The target is a Sel1 repeat family protein from an Alphaproteobacteria bacterium.

Target sequence: MGDVASARLFYERAAEAGDGQAALRLGETYDPNFLERAKLRAIKGDPKTAASWYWRAKELGVAEADILLKGVTK

Starting nanobody, numbered sequentially along the chain: QVQLVESGGGLVQPRGSLRLSCAASGFYISFFKMSWYRQAPGKEREMVSTINKSGSSTNYSDSVKGRFTISRDNAKNTVYLHMNSLKPEDTAVYYCNAGGSSSMPWGQGTQVTVSS

This is the structural model for those sequences.
């Protein structure tokens, strides 16, 4: 996806406004597991950033973020 | 692993001082407010101090206000509790936590024992 940077910016604004799903999606854009599955090899992941956003999503009521959090932290 | 590791506890004399550290791994503390809690034997875990994400705002329980100072170093992914004028009633296992949330796994804690 050639516009991951734009997606990250959009999701960040929504997540900061309290949108738990946006926090989840933002975490995915940093998640090496997601990036590998999506065949986005040019995109650098960051598992600590992914984990941090998934945790924020969990705090915002997105329960499925817990599974993604465990997957990125092994 | 998402993990918080507390350290710096020990046995001290009354009126002594200790500095506790809480090192985070697997995530960045800059995303969260951070808190210290303590639990004495047979008692419920109680909040001791909190610090917001930037470090610009801190809160303390009445029992430690004026004696303890919370601080954070986001670049080192570490939060601290500077404990001065220690009393026997400060004896407890001290824990840190992110977000003030029950969803963060607790660490092992660090034992602080103030002799009487």
């Amino acid at each position: 996806m050639g516009d991951v940077a734009s997606a990250r910016l959009f999701y960040e604004r929504a997540a900061e406004a309290g949108d738990g799903q946006a926090a989840l999606r933002l975490g995915e854009t940093y998640d090496p597991n997601f990036l590998e599955r999506a065949k986005l090899r040019a995109i650098k992941g960051d598992p600590k950033t992914a984990a941090s956003w998934y945790w924020r999503a969990k705090e915002l009521g997105v329960a499925e973020a817990d599974i993604l959090l465990k997957g990125v932290t092994k | 692993q998402v993990q918080l590791v507390e350290s710096g506890g020990g046995l001290v004399q009354p009126r002594g001082s200790l500095r506790l550290s809480c090192a985070a791994s697997g995530f960045y503390i800059s995303f969260f407010k951070m808190s210290w809690y303590r639990q004495a034997p047979g008692k419920e875990r109680e909040m001791v101090s909190t610090i917001n994400k930037s470090g610009s705002s801190t809160n303390y329980s009445d029992s430690v206000k004026g004696r303890f100072t919370i601080s954070r170093d986001n670049a080192k992914n570490t939060v601290y509790l500077h404990m001065n004028s220690l009393k026997p009633e400060d004896t407890a296992v001290y824990y840190c936590n992110a977000g003030g949330s029950s969803s963060m796994p607790w660490g092992q804690g660090t034992q602080v024992t103030v002799s009487s």

All structures and outcomes here are model predictions, and none has been checked by experiment.

The mutation M104F, in the binder's CDR3, is predicted to be advantageous. Both residues pack against W55, a tryptophan on a target helix, but an aromatic ring probably offers it a broader, more rigid surface than methionine does. Elsewhere, the binder's K53 gains a salt bridge to the target's E16. This variant becomes the running best.

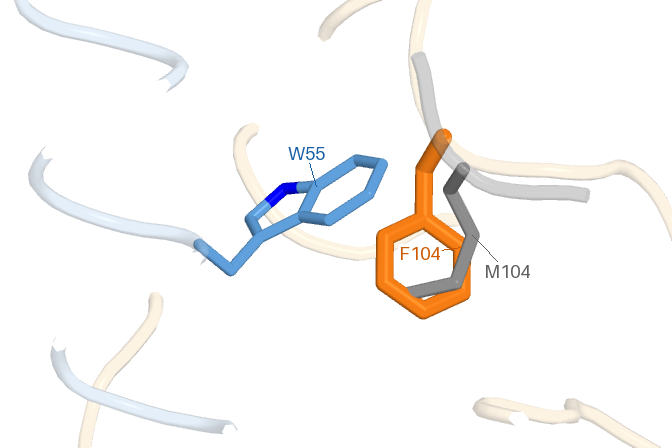
M104F beside the target's W55, with the old side chain in gray, the new one in orange and the target in blue. Only one of the repeated predictions is pictured each time, with dashes for its possible hydrogen bonds; the text follows the consensus of the predictions, so the two can differ.

Combining G99K and P105R in CDR3 is predicted to be very damaging. In the running best, G99 only grazes the target's E59, while P105 rests against the target's W55. With two long, positive side chains in their place, the binder has no reliable placement, and either mutation could be responsible.

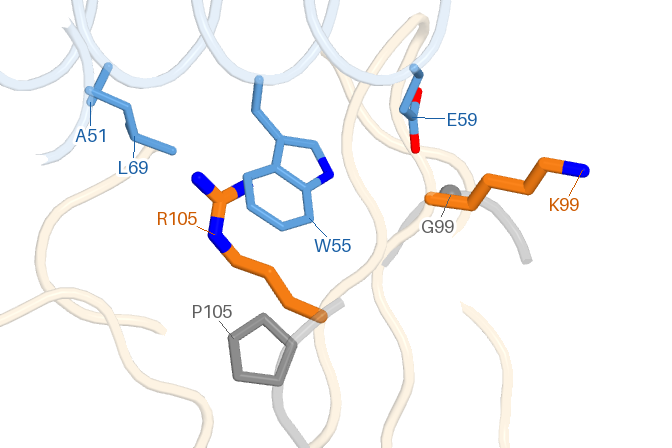
G99K and P105R laid onto the earlier pose, with target residues A51, W55, E59 and L69.

With Y28L in CDR1 and G99H in CDR3, the variant ranks much lower. Leucine keeps the tyrosine's packing on target K48 and its backbone hydrogen bond to target S52, but loses target T49. The histidine finds no stable partner. New hydrogen bonds from the binder's S101 and S103 to target E59 evidently do not compensate.

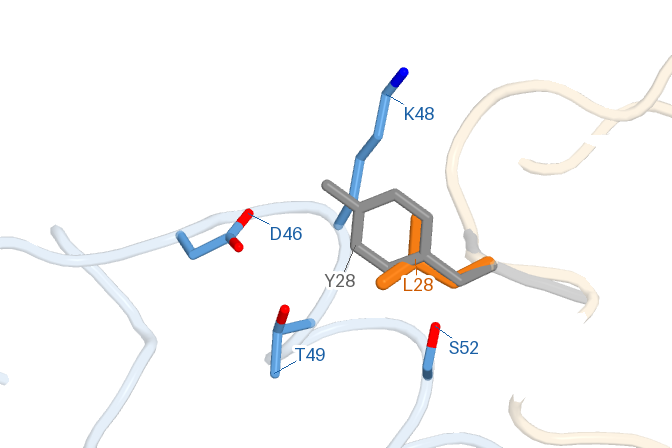
Y28L with target residues D46, K48, T49 and S52.

Predicted affinity is far lower with F32E in CDR1 and P105I in CDR3. F32 normally lies across the target's S52, W55, R56 and E59. Here the binder docks differently: E32 hydrogen-bonds to target Y11 and forms a salt bridge with target R25, while I105 packs on target F10. Attractive individual contacts need not add up to a better interface.

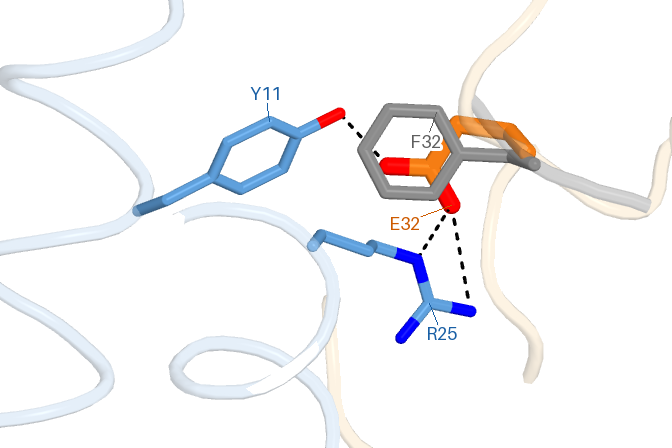
F32E with target residues Y11 and R25, the old binder laid onto the new pose.

The pairing of Y28T and F104M is predicted to be strongly harmful. Threonine is probably too short to cover the target's K48 and T49 as tyrosine does, and methionine undoes the earlier gain at target W55. No convincing binding mode emerges, so the two effects cannot be separated.

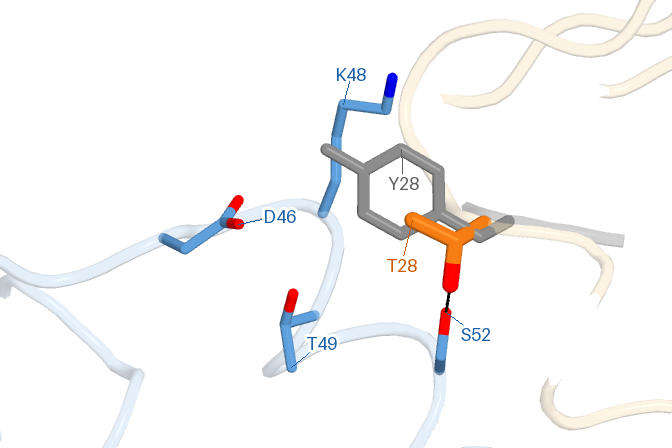
Y28T with target residues D46, K48, T49 and S52.

A variant carrying F32L and F104M ranks far lower. L32 still reaches the target's W55 and E59 but no longer S52 or R56, while M104 stays on W55. Other contacts shift too: the binder's Q1 and F31 lose backbone hydrogen bonds to target T73 and R56, respectively. Both mutations remove an aromatic ring, and hydrophobicity alone seems an inadequate substitute.

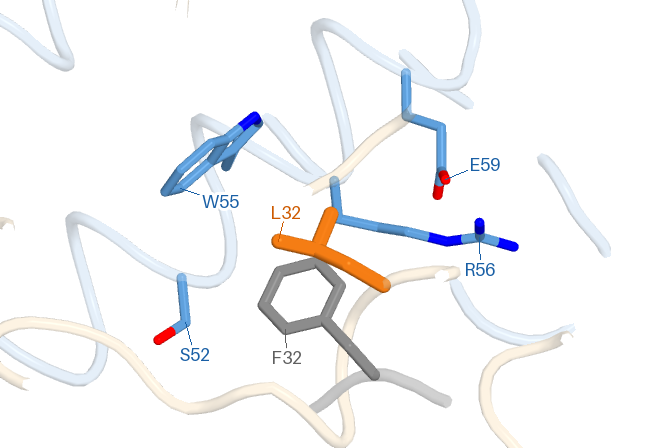
F32L with target residues S52, W55, R56 and E59.

Together, G26Y and F31Q in CDR1 are predicted to be highly damaging. G26 lightly brushes the target's K48, A51 and T73, while F31 packs against target S52 and W53 and makes a backbone hydrogen bond to R56. The variant cannot be placed with confidence. Crowding at position 26 and the missing ring at 31 are both plausible causes.

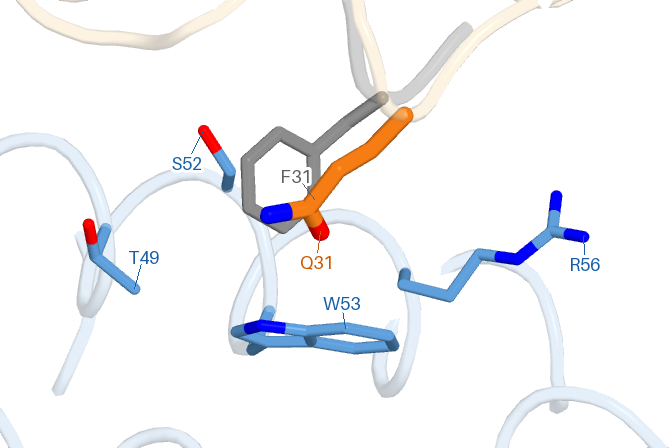
F31Q with target residues T49, S52, W53 and R56.

F27Y, also in CDR1, ranks lower. The phenylalanine makes only glancing contact with the target's K48 and S52, whereas tyrosine packs on S52 and W55, and the binder's V2 gains contact with target T73. These additions do not explain the decline, though the new hydroxyl may be costly to bury without a hydrogen-bond partner.

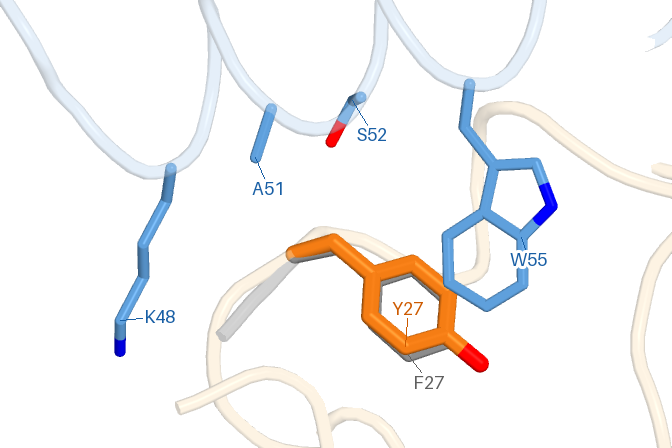
F27Y with target residues K48, A51, S52 and W55.

With F27N, predicted affinity is much lower. The model no longer settles on a pose, even though the original ring hardly touches the target. This suggests that position 27 needs hydrophobic bulk, perhaps to support the shape of CDR1, which a small polar amide cannot supply.

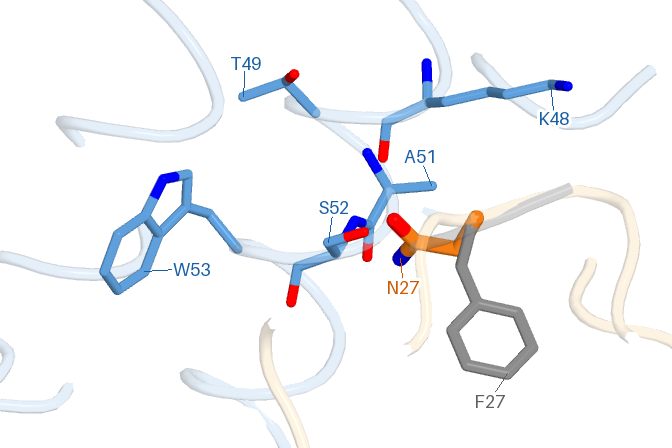
F27N laid onto the earlier pose, with target residues K48, T49, A51, S52 and W53.

F32N is predicted to be severely harmful. It replaces the ring spanning the target's S52, W55, R56 and E59 with a short polar side chain, and no dependable pose remains. As a single mutation, it shows directly how much the modelled interface relies on this phenylalanine.

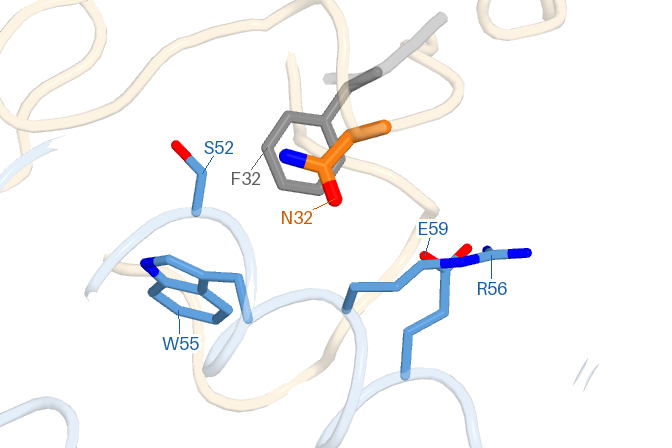
F32N with target residues S52, W55, R56 and E59.

K53D in CDR2, combined with P105F in CDR3, ranks much lower. The binder's K53 sits near the target's like-charged R56 but also forms the salt bridge to target E16. Aspartate might suit the arginine, yet it would repel the glutamate. Phenylalanine meanwhile replaces the compact proline against target W55. The resulting pose is too uncertain to tell which change matters more.

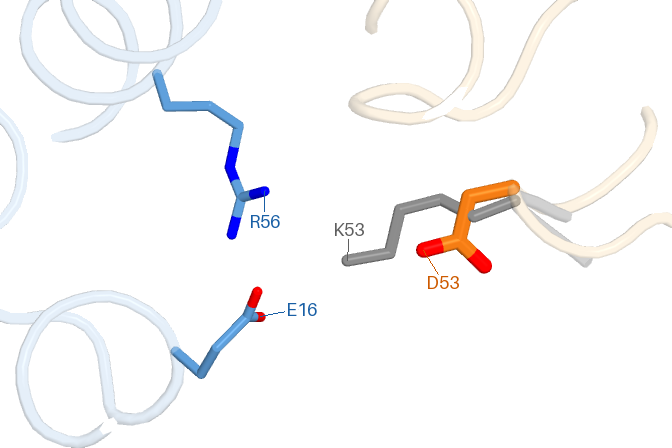
K53D laid onto the earlier pose, with target residues E16 and R56.

Predicted affinity is lower with F104L. Leucine still packs on the target's W55, but the binder's F32 loses contact with target S52, while its V2 picks up target T73. Since phenylalanine outranks both leucine and methionine here, a flat aromatic face appears to suit the tryptophan better than an aliphatic chain.

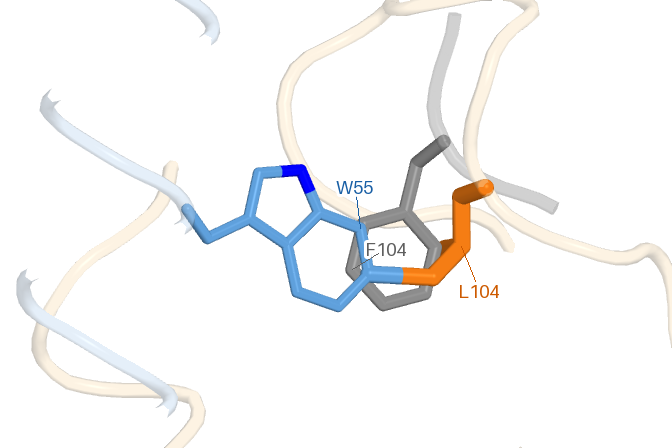
F104L beside the target's W55.

The double mutation F104Y and P105Y is predicted to be very damaging. Both original residues pack against the target's W55, and with two tyrosines there is no credible docking arrangement. Position 104 stays aromatic, so its added hydroxyl, the extra bulk at 105 or the loss of proline's backbone constraint could be at fault.

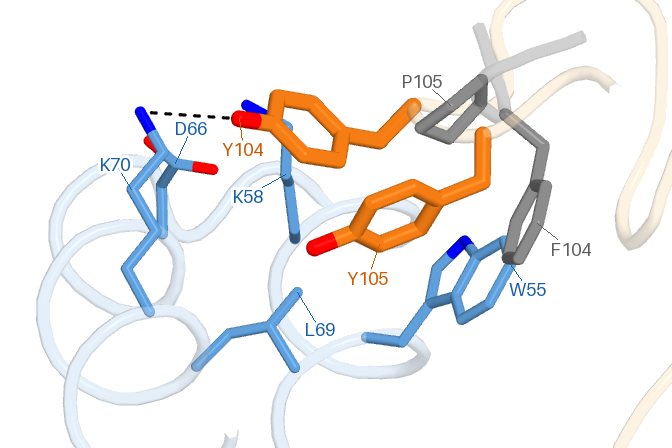
F104Y and P105Y with target residues W55, K58, D66, L69 and K70.

F31D ranks far lower. Aspartate might seem a good partner for the target's nearby R56, but the binder has no well-defined placement with it. The likely cost is the loss of the ring that covers target S52 and W53, a surface against which a carboxylate would be hard to bury.

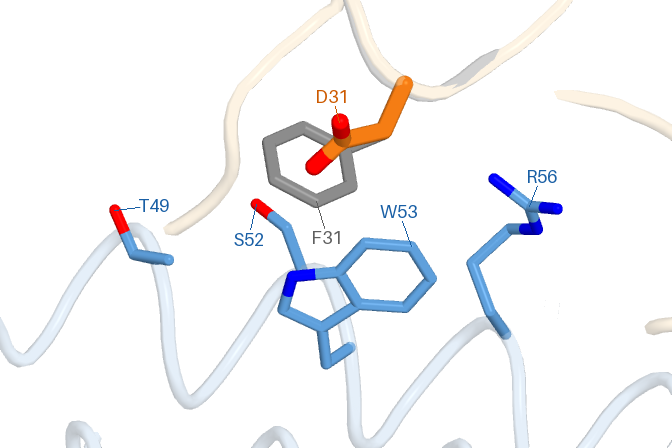
F31D laid onto the earlier pose, with target residues T49, S52, W53 and R56.

F32M is predicted to be strongly harmful. Methionine retains contact with the target's W55 but gives up S52, R56 and E59. Taken with the other substitutions at position 32, this suggests that the site needs the breadth of the ring as well as its hydrophobicity.

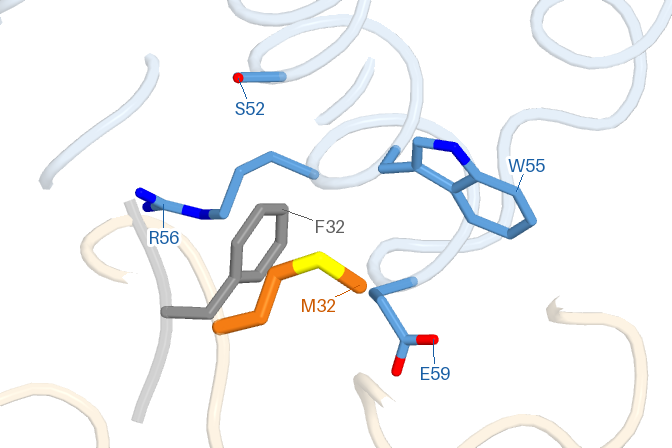
F32M with target residues S52, W55, R56 and E59.

On its own, Y28L ranks lower. As before, leucine preserves the packing on target K48 and the backbone hydrogen bond to S52 but loses T49, probably through its shorter reach. The drop is smaller than when G99H accompanies it, which implies that the histidine adds a penalty of its own.

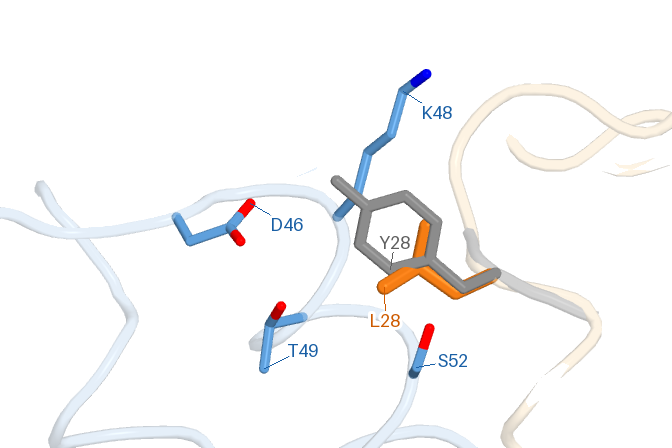
Y28L with target residues D46, K48, T49 and S52.

F27L together with G100K in CDR3 is predicted to be helpful. Where F27 only skims the target, L27 packs against its A51, S52 and W55. K100 makes a backbone hydrogen bond to target E59, whereas the glycine had no lasting contact. The binder's S103 also gains a hydrogen bond to target W55, and its V2 packs on target T73. Neither mutation can be credited alone, and both are carried forward in the new running best.

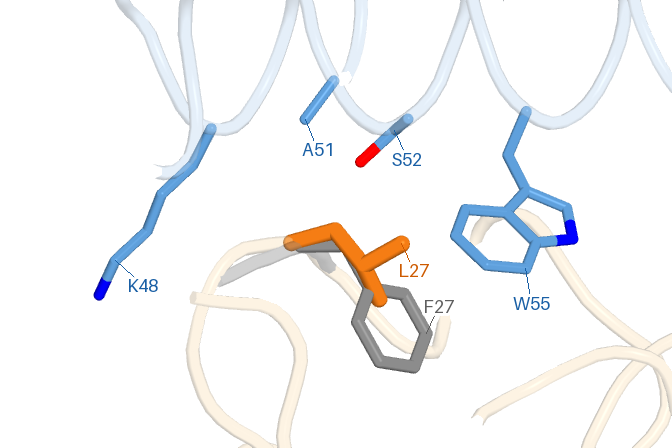
F27L with target residues K48, A51, S52 and W55.

Adding L27V and G99D gives much lower predicted affinity. The shorter valine keeps the target's A51 and W55 but misses S52. D99 makes no persistent contact and may be repelled by target E59. The newly gained contacts of the binder's V2, K100 and S103 all disappear, which suggests a disturbance reaching beyond the two mutated sites.

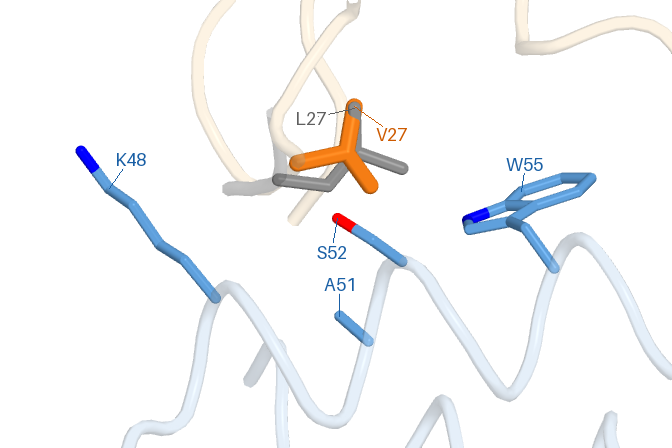
L27V with target residues K48, A51, S52 and W55.

G26P in CDR1 with S102D in CDR3 is predicted to be advantageous. Proline turns the glycine's faint contact with target T73 into real packing, while the binder's V2 loses its contact with that residue. Proline may also stiffen the loop. Position 102 has no consistent target contact before or after, so the contacts cannot explain any contribution from the aspartate. Both mutations join the running best.

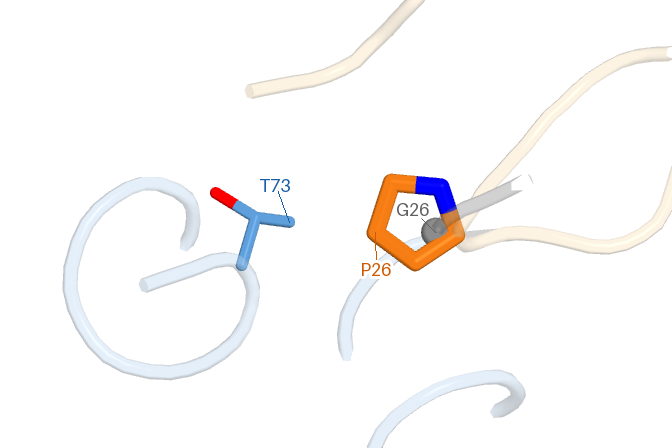
G26P beside the target's T73.

This variant is the best overall, carrying G26P, F27L, G100K, S102D and M104F. It ranks far higher than the starting nanobody, and its interface is predicted with confidence.

Final sequence: QVQLVESGGGLVQPRGSLRLSCAASPLYISFFKMSWYRQAPGKEREMVSTINKSGSSTNYSDSVKGRFTISRDNAKNTVYLHMNSLKPEDTAVYYCNAGKSDSFPWGQGTQVTVSS

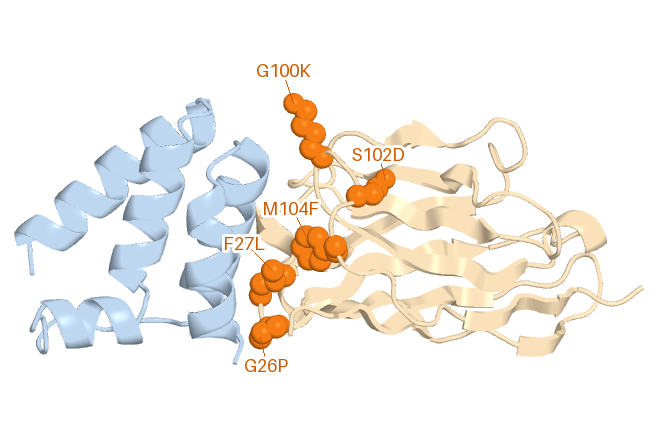
The whole final complex, with the target in pale blue, the binder in pale orange and the side chains that differ from the start as orange spheres.

The predictions favor a binder that surrounds the target's W55 with nonpolar side chains and covers the helical face around it. The binder's V2, L27, F32, F104 and P105 all pack on that tryptophan, and S103 hydrogen-bonds to it. Phenylalanine is preferred at 32 and 104, and also at 31, where it covers target S52 and W53. Tyrosine at 28 extends the interface over target K48 and T49. Leucine at 27 and proline at 26 fit well, although each was adopted alongside another mutation. Around this core, the favored design has polar links from binder K53 to target E16, binder K100 to target E59 and binder Q1 to target T73.

The predictions argue against replacing the rings at 28, 31, 32 and 104 with aliphatic or polar residues, and against tyrosine or asparagine at 27. Glycine at 99 and proline at 105 are safest left alone, since every variant that changes them ranks far lower, though always with a second mutation present. Charged residues appear most useful at the edge of this interface, and a poor exchange for the aromatic packing at its center.